Designing a minibinder against mitochondrial ATP synthase subunit s

How does a small protein cover exposed aromatic rings while accommodating the charged groups beside them? Rings favor burial, whereas charges need water or a polar partner. This site on mitochondrial ATP synthase subunit s from Strongyloidea presents both.

Target sequence: MKGVFTLKIYSLRRRIAERLSNRFNEKRINEIGPDLACLEWLMECGSTEIDASDSAIANEGFKYFRDLRHLEVLKMNFCDYFDDDAIRELALGRPAATLRDIEIVLNPSVSDGAVYWLSRLTALRRAHFYFLPYVSNRQWFIRQLKLALPRSEVILFSRNS

Starting binder, 70 residues: MRRLRSSELRGASVIAPISVNGRDYLLLRLSDGTYVIIDTRGRVVDEFRASSPEEAKRLAEERLRRRARQ

The predicted pose of the binder on its target:
Amino acid sequence: MKGVFTLKIYSLRRRIAERLSNRFNEKRINEIGPDLACLEWLMECGSTEIDASDSAIANEGFKYFRDLRHLEVLKMNFCDYFDDDAIRELALGRPAATLRDIEIVLNPSVSDGAVYWLSRLTALRRAHFYFLPYVSNRQWFIRQLKLALPRSEVILFSRNS
Amino acid sequence: MRRLRSSELRGASVIAPISVNGRDYLLLRLSDGTYVIIDTRGRVVDEFRASSPEEAKRLAEERLRRRARQ
């Protein structure tokens, strides 16, 4: 079940935060793992961009995103372990009002149902999705998102033959 | 056919979706500047260097058409 992937923090702010802190909390690392401990620490540093691509983050890990006050850009490419409920966590948290760019390349479980939660991310400007095999009605998906988020550039690419 | 390593995915950018002969691909630029083409299962179909994203897209389409003739 476990793919061991490193959470990638794609931001100059991550490097600055690491220098200022010099450490992660070792107790938290032992309790929740290094990827989630790193994310928890970044919440304290106010990150605006997170690249969680190729990580083992699951729906529960997205609970740590709920309190990110300034998250604007989130990439979640090549992540196998989350589904629509991860987007629910974002929509129930502070990112619902701040997230401007979301990108998902290749996720096996995100489905048409994600529209409900994506529609609540009212700050979105770019919603780019590539290779989501469980989104079956792509025209409906795009239409609903454009209706709910008229300022957002919506891309849903893949025919999955 | 290889898959991208975690170190390669770090900092990768989506350049363009590409469809050739009914098959879908995605062109990515890795952080080291290398362009790669992946299929719908995330496997690397081709990789190459290019001077710009626009040239990379042209090359990717050309390379994919050549593969489709085989």
């Amino acid at each position: 079940m476990k793919g061991v992937f490193t959470l990638k923090i794609y931001s100059l702010r991550r490097r600055i935060a690491e220098r200022l802190s010099n450490r992660f909390n070792e107790k938290r690392i032992n309790e929740i793992g290094p990827d989630l401990a790193c994310l928890e620490w970044l919440m304290e540093c106010g990150s605006t961009e997170i690249d969680a691509s190729d990580s083992a983050i699951a729906n529960e890990g997205f609970k740590y995103f709920r309190d990110l006050r300034h998250l604007e850009v989130l990439k979640m490419n090549f992540c196998d372990y989350f589904d629509d409920d991860a987007i629910r966590e974002l929509a129930l948290g502070r990112p619902a009002a701040t997230l401007r760019d979301i990108e998902i390349v290749l996720n096996p479980s995100v489905s048409d149902g994600a529209v409900y939660w994506l529609s609540r991310l009212t700050a979105l400007r770019r919603a780019h999705f590539y290779f989501l095999p469980y989104v079956s009605n792509r025209q409906w998906f795009i239409r609903q998102l454009k209706l709910a988020l008229p300022r957002s550039e919506v891309i849903l690419f893949s025919r999955n033959s | 056919m290889r898959r991208l390593r975690s170190s390669e995915l770090r900092g990768a950018s989506v350049i363009a979706p590409i469809s050739v002969n009914g098959r879908d691909y995605l062109l990515l630029r890795l952080s080291d500047g290398t362009y790669v083409i992946i299929d719908t299962r995330g496997r690397v179909v081709d990789e190459f260097r290019a001077s710009s994203p626009e040239e990379a897209k042209r090359l990717a389409e050309e390379r994919l058409r050549r593969r489709a003739r085989q």

The binder's first helix places S6, L9 and R10 against a mixed patch formed by target K8, D54 and F78. Its strands bring V14, P17, D24, L26 and I38, with T40 from a loop, against a largely nonpolar surface that includes target F78, V105, Y130, F131 and F157.

All structures here are computer models, and the effects on binding are predicted from them rather than measured. Each trial mutates the parent, meaning the best binder so far, and is compared with it.

Trial 1. S6N changes a helix serine that hydrogen-bonds to target D54, and Y25L changes a second-strand tyrosine that grazes target F131 and F157. The pair is predicted to be strongly deleterious, and no reliable complex emerges. Asparagine may fit the serine's place poorly, or the sheet may need the tyrosine.

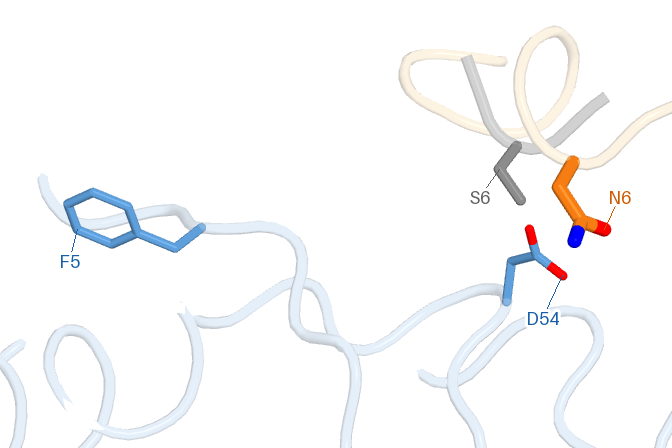
S6N near target F5 and D54, with the old side chain gray, the new one orange and target residues blue. Each close-up shows one of several predicted models, with close polar atoms joined by dashes; the text goes by what most predictions agree on, which may be fewer bonds.

Trial 2. D24W, Y25L and L26Y rewrite part of the second strand. Binder D24 meets target F157 and hydrogen-bonds to the backbone of target R159, Y25 is peripheral, and L26 rests on target V105, Y130 and F131. The prediction is severely harmful, with no dependable binding geometry. Two bulky rings may crowd the surface, and tryptophan cannot mimic a carboxylate.

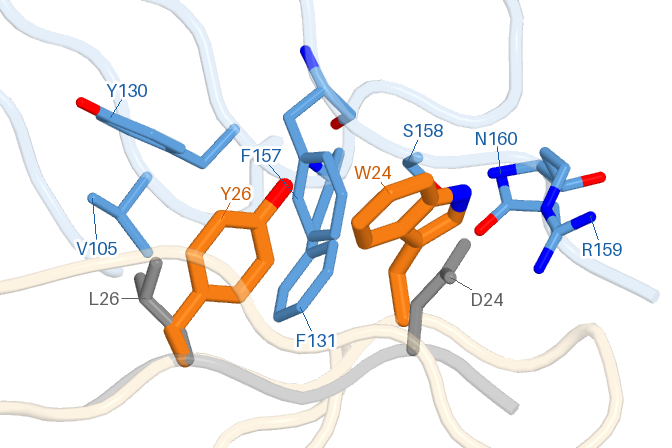
L26Y and D24W with target V105, Y130, F131, F157 and R159.

Trial 3. S6D alters the partner of target D54, I38T a third-strand contact with target F78 and F131, and T40D a loop contact with target F131. Together they are predicted to be highly deleterious. The binder's placement becomes uncertain, plausibly because one new carboxylate faces an acid and another an aromatic ring, while threonine offers less nonpolar surface.

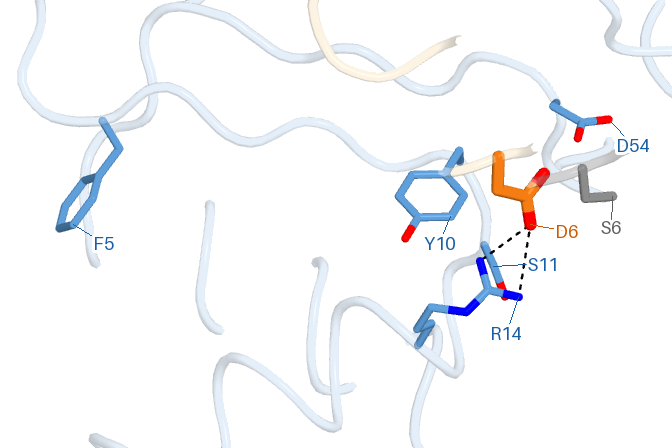
S6D among target F5, Y10, S11, R14 and D54.

Trial 4. L28P replaces a second-strand leucine with no persistent target contact, while T40M lengthens the residue lying against target F131. This variant is predicted to be very harmful and has no trustworthy docked structure. Proline lacks the amide hydrogen used in strand pairing, so it may disturb the fold, although methionine could also contribute.

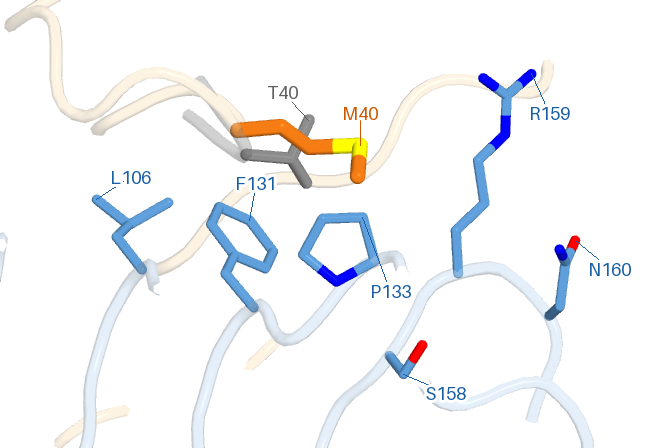
T40M near target L106, F131, P133 and R159.

Trial 5. P17F changes a first-strand contact with target Y130 and F157, and L26R changes the leucine on target V105, Y130 and F131. A strongly deleterious effect is predicted, leaving the interface unresolved. Burying arginine's charge among nonpolar groups is probably costly, and phenylalanine may not fit where the compact proline sits.

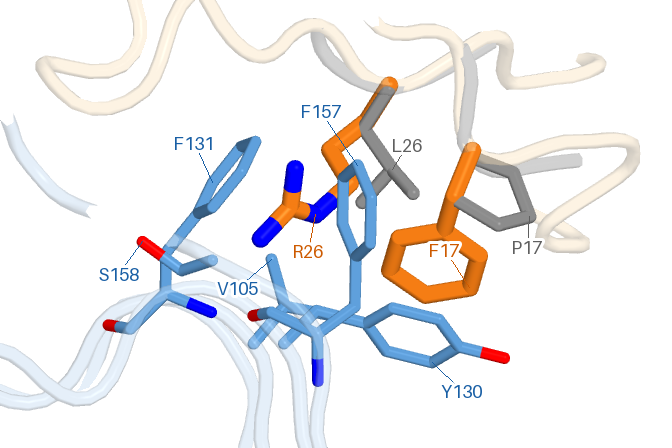
L26R and P17F with target V105, Y130, F131 and F157.

Trial 6. R10E reverses the charge of the helix residue against target K8, and I18F enlarges a first-strand residue that brushes target F157. The combination is predicted to be harmful. Binder E10 only skims target K8 and R15, and F18 remains marginal, although the backbone of binder S6 gains a hydrogen bond to target D54. Lost packing may outweigh any charge attraction.

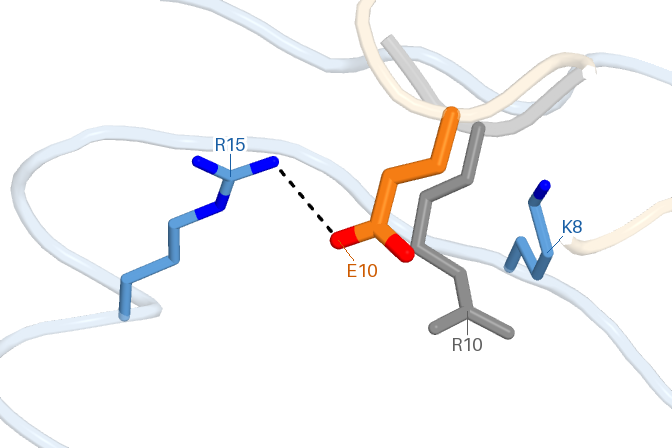
R10E beside target K8 and R15.

Trial 7. D24E extends the aspartate that contacts target F157 and the target R159 backbone, while L28R puts a charge at a strand position without a regular target partner. These mutations are predicted to be severely deleterious, and the model finds no convincing complex. The hydrogen bond may need aspartate's shorter reach, or the fold may need the leucine.

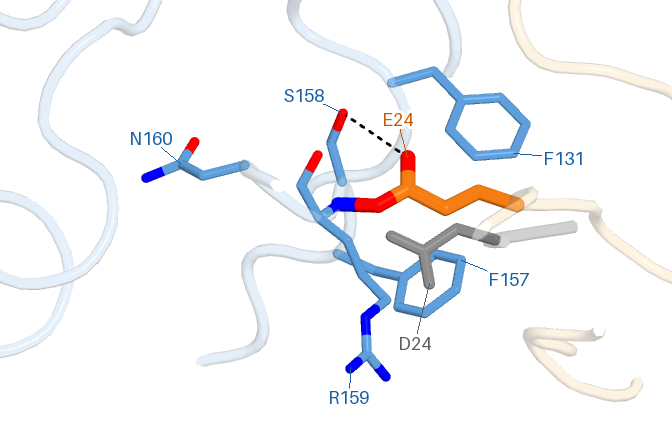
D24E near target F131, F157, S158 and R159.

Trial 8. A12E changes a loop alanine that lightly touches target K75, and V14A trims the first-strand valine against target Y130. The predicted effect is very harmful. With no reliable arrangement, there is no evidence for a salt bridge to the lysine. Reduced coverage of the tyrosine ring is one possible cause.

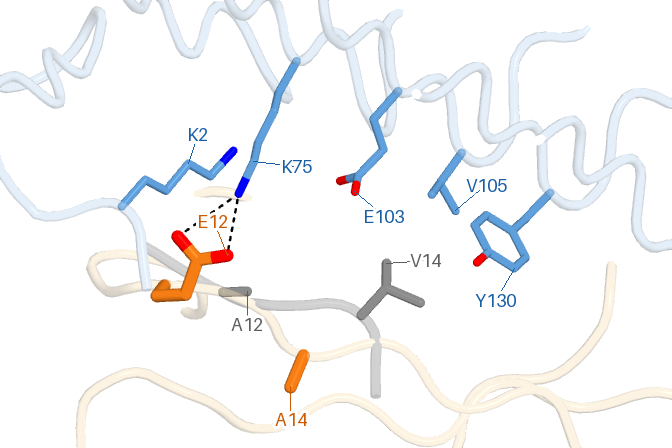
V14A and A12E with target K75, E103, V105 and Y130.

Trial 9. V14F enlarges the valine on target Y130, and D24R reverses the charge beside target F157 and R159. This pair is predicted to be highly deleterious, with the binding mode left undefined. Arginine cannot accept a hydrogen bond as aspartate can and may repel target R159, while phenylalanine may be too large.

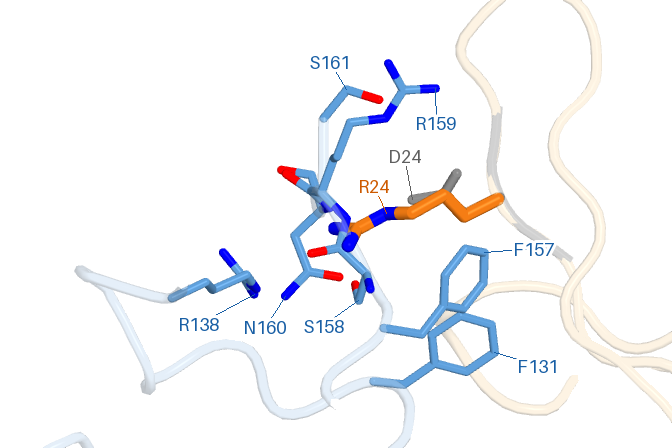
D24R among target F131, R138, F157 and R159.

Trial 10. L9A shortens the helix leucine against target D54 and F78, and L26Q makes the contact with target V105, Y130 and F131 polar. The prediction is strongly harmful, and no credible interface results. Removing hydrophobic surface from both patches at once is a likely reason.

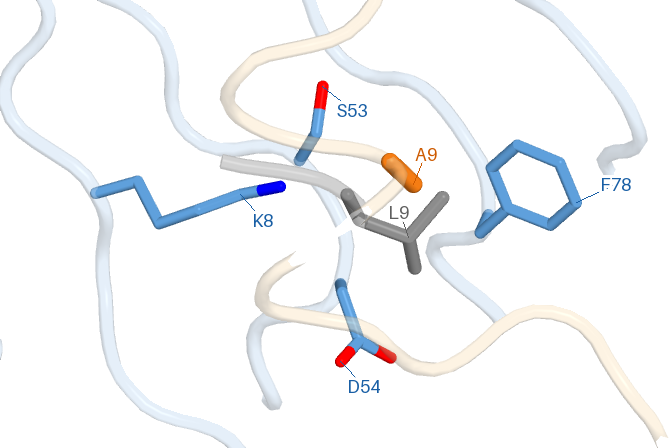
L9A near target K8, S53, D54 and F78.

Trial 11. R10Y replaces the arginine against target K8, and D39N neutralizes a loop residue at the fringe of target L106 and F131. The pair is predicted to be beneficial, and both mutations enter the parent. Binder Y10 now lies against target D51, while N39 only grazes target F131. Removing a positive charge near a lysine may help, as may removing a negative one near nonpolar groups.

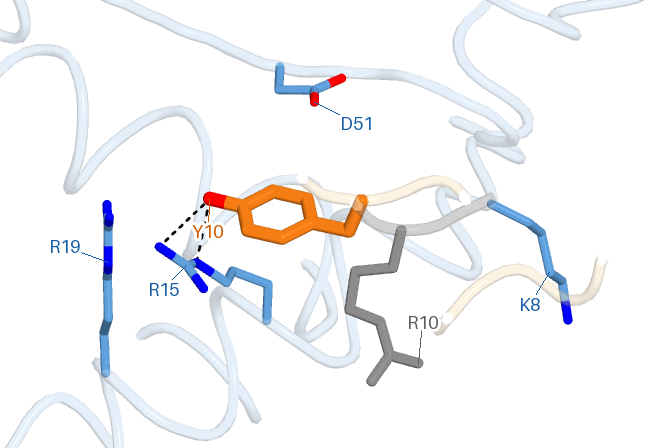
R10Y with target K8, R15, R19 and D51.

Trial 12. L9M changes the contact with target D54 and F78, S19I a first-strand serine brushing target F157, and L26I the contact with target V105, Y130 and F131. The set is predicted to be deleterious. Binder M9 and I26 keep those partners, I19 and I26 both engage target F157, and binder L4 reaches target F78, but binder S6 loses its packing against target D54. The contacts, mostly gains, do not readily explain the result.

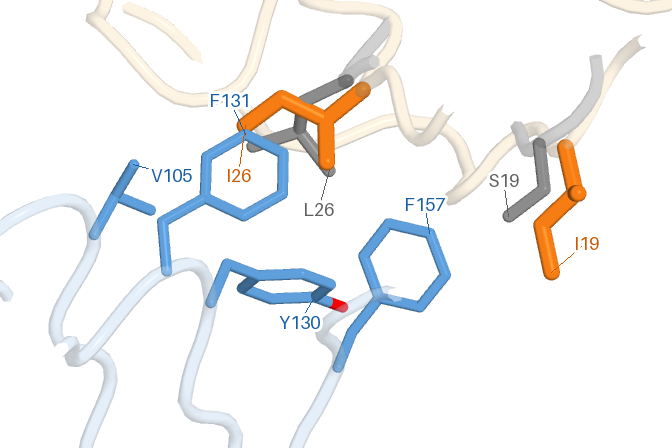
L26I and S19I with target V105, Y130, F131 and F157.

Trial 13. Y10P replaces the helix tyrosine resting on target D51, and I18M changes a marginal neighbor of target F157. A large harmful effect is predicted. Binder P10 contacts the target's Y10 instead, binder M18 stays peripheral, and binder L4 meets target F78. Proline may distort the helix, besides giving up the ring's broad surface.

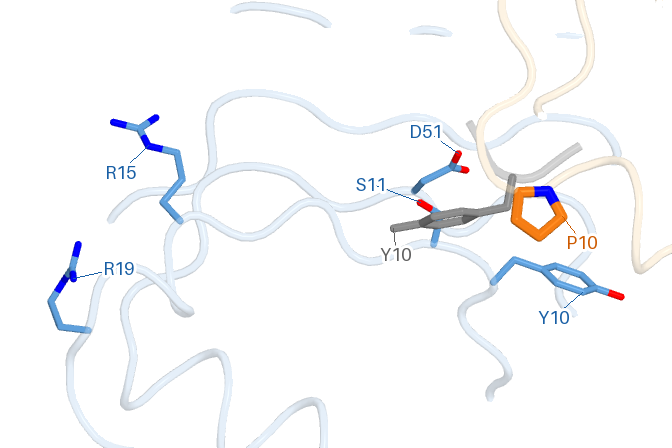
Binder Y10P near target Y10, S11, R15, R19 and D51.

Trial 14. S6K replaces the serine hydrogen-bonded to target D54, and G22S changes a loop glycine with no lasting target contact. The mutations are predicted to be deleterious. Binder K6 still lies against target D54 and bonds to its backbone, without a salt bridge, while binder S22 just reaches target R159. Lysine may lose flexibility for little return, or the loop may prefer glycine.

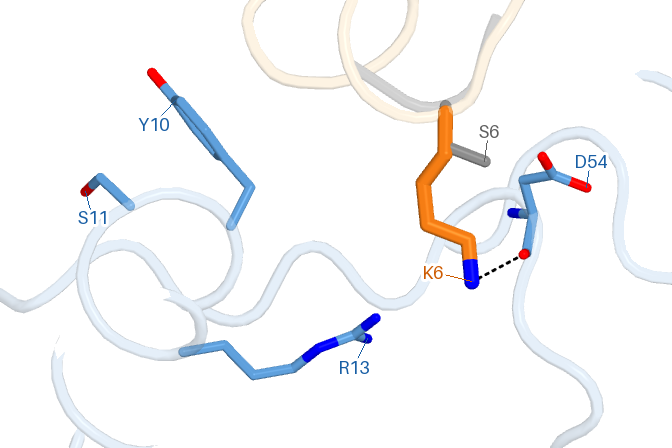
S6K beside target Y10, S11, R13 and D54.

Trial 15. S6A removes the hydroxyl next to target D54, and T40S removes a methyl group next to target F131. This pair is predicted to be helpful and is carried forward. Binder A6 touches target D54 and bonds to it through its own backbone, and binder S40 stays on target F131. Binder R3 gains a salt bridge to target D80, and both contacts target F78 and bonds to its backbone, while binder P17 leaves target Y130. Smaller side chains may allow a favorable shift, but neither mutation is tested alone.

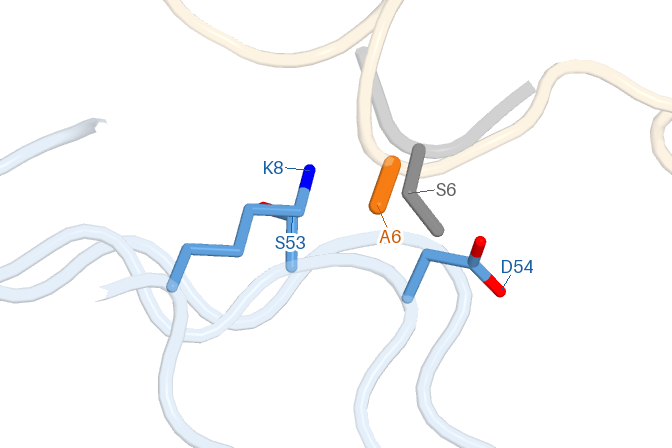
S6A near target K8, S53 and D54.

Trial 16. A6S, L9I and Y10Q all lie in the first helix. In the current parent, A6 meets target D54, L9 meets target S53 and F78, and binder Y10 meets target Y10. The three are predicted to be beneficial together and make the new parent. Binder S6 hydrogen-bonds to target D54, and I9 sits against target D54 and F78. Binder Q10 spans target T6, K8 and Y10 and bonds to the backbone of target S53. Binder P17 regains target Y130, while R3 loses its recent contacts. Glutamine's mix of packing and hydrogen bonding may explain the gain, though its share is not isolated.

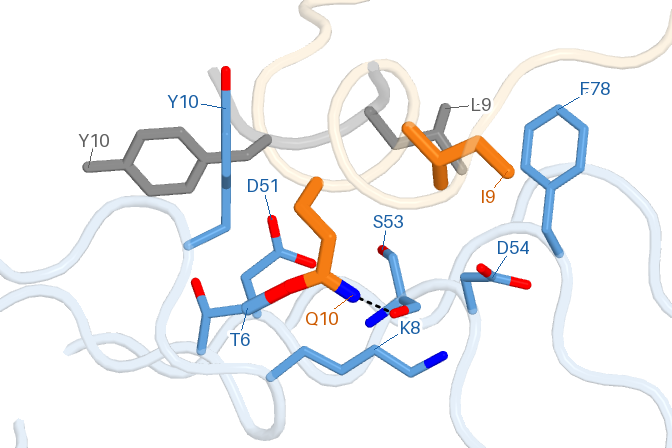
Binder Y10Q and L9I with target T6, K8, Y10, S53, D54 and F78.

Trial 17. G11I changes a helix glycine with no consistent target partner, and S40M lengthens the serine on target F131. The outcome is predicted to be harmful. Binder I11 finds no steady partner, M40 keeps target F131, and binder I38 gains target F78, but the backbone of binder A12 loses its hydrogen bond to target K75. A branched residue in place of glycine may shift the adjoining loop. Methionine is also suspect, since both variants carrying it at position 40 fare worse.

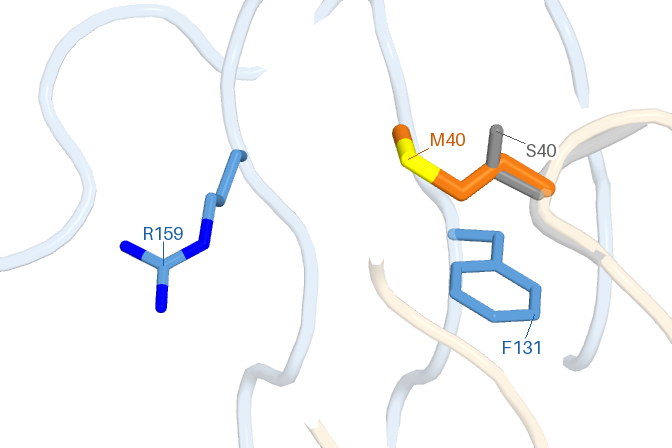
S40M beside target F131 and R159.

The best design is the product of trial 16, which is predicted to bind far better than the start and has a confidently modelled interface. Its net mutations are L9I, R10Q, D39N and T40S, with position 6 back at serine.

Final sequence: MRRLRSSEIQGASVIAPISVNGRDYLLLRLSDGTYVIINSRGRVVDEFRASSPEEAKRLAEERLRRRARQ

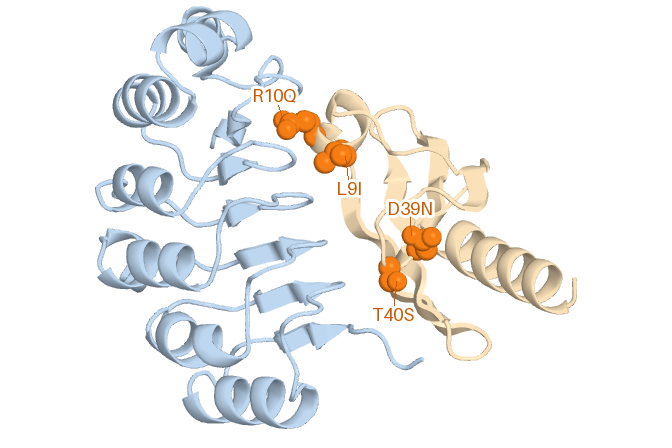
The final complex, with the target pale blue, the binder pale orange and side chains that differ from the start as orange spheres.

On the aromatic surface, the predictions favor moderately sized nonpolar side chains: binder V14 on target Y130, P17 on target Y130 and F157, L26 on target V105, Y130 and F131, and I38 on target F131. At the rim, they favor aspartate at binder position 24, bonded to the target R159 backbone, and a loop with neutral N39 and small S40.

Along the helix, they favor serine or alanine at position 6 beside target D54, a branched hydrophobic residue at 9 against target F78, and an uncharged polar residue at 10, with glutamine reaching the target S53 backbone. Binder L4 also covers target F78, and the binder A12 backbone bonds to target K75.

The predictions argue against charges or large rings in place of the sheet's nonpolar contacts, new prolines in the helix or strands, and replacing binder G11, G22, D24, Y25 or L28. Because every trial combines mutations, each of these preferences remains an inference.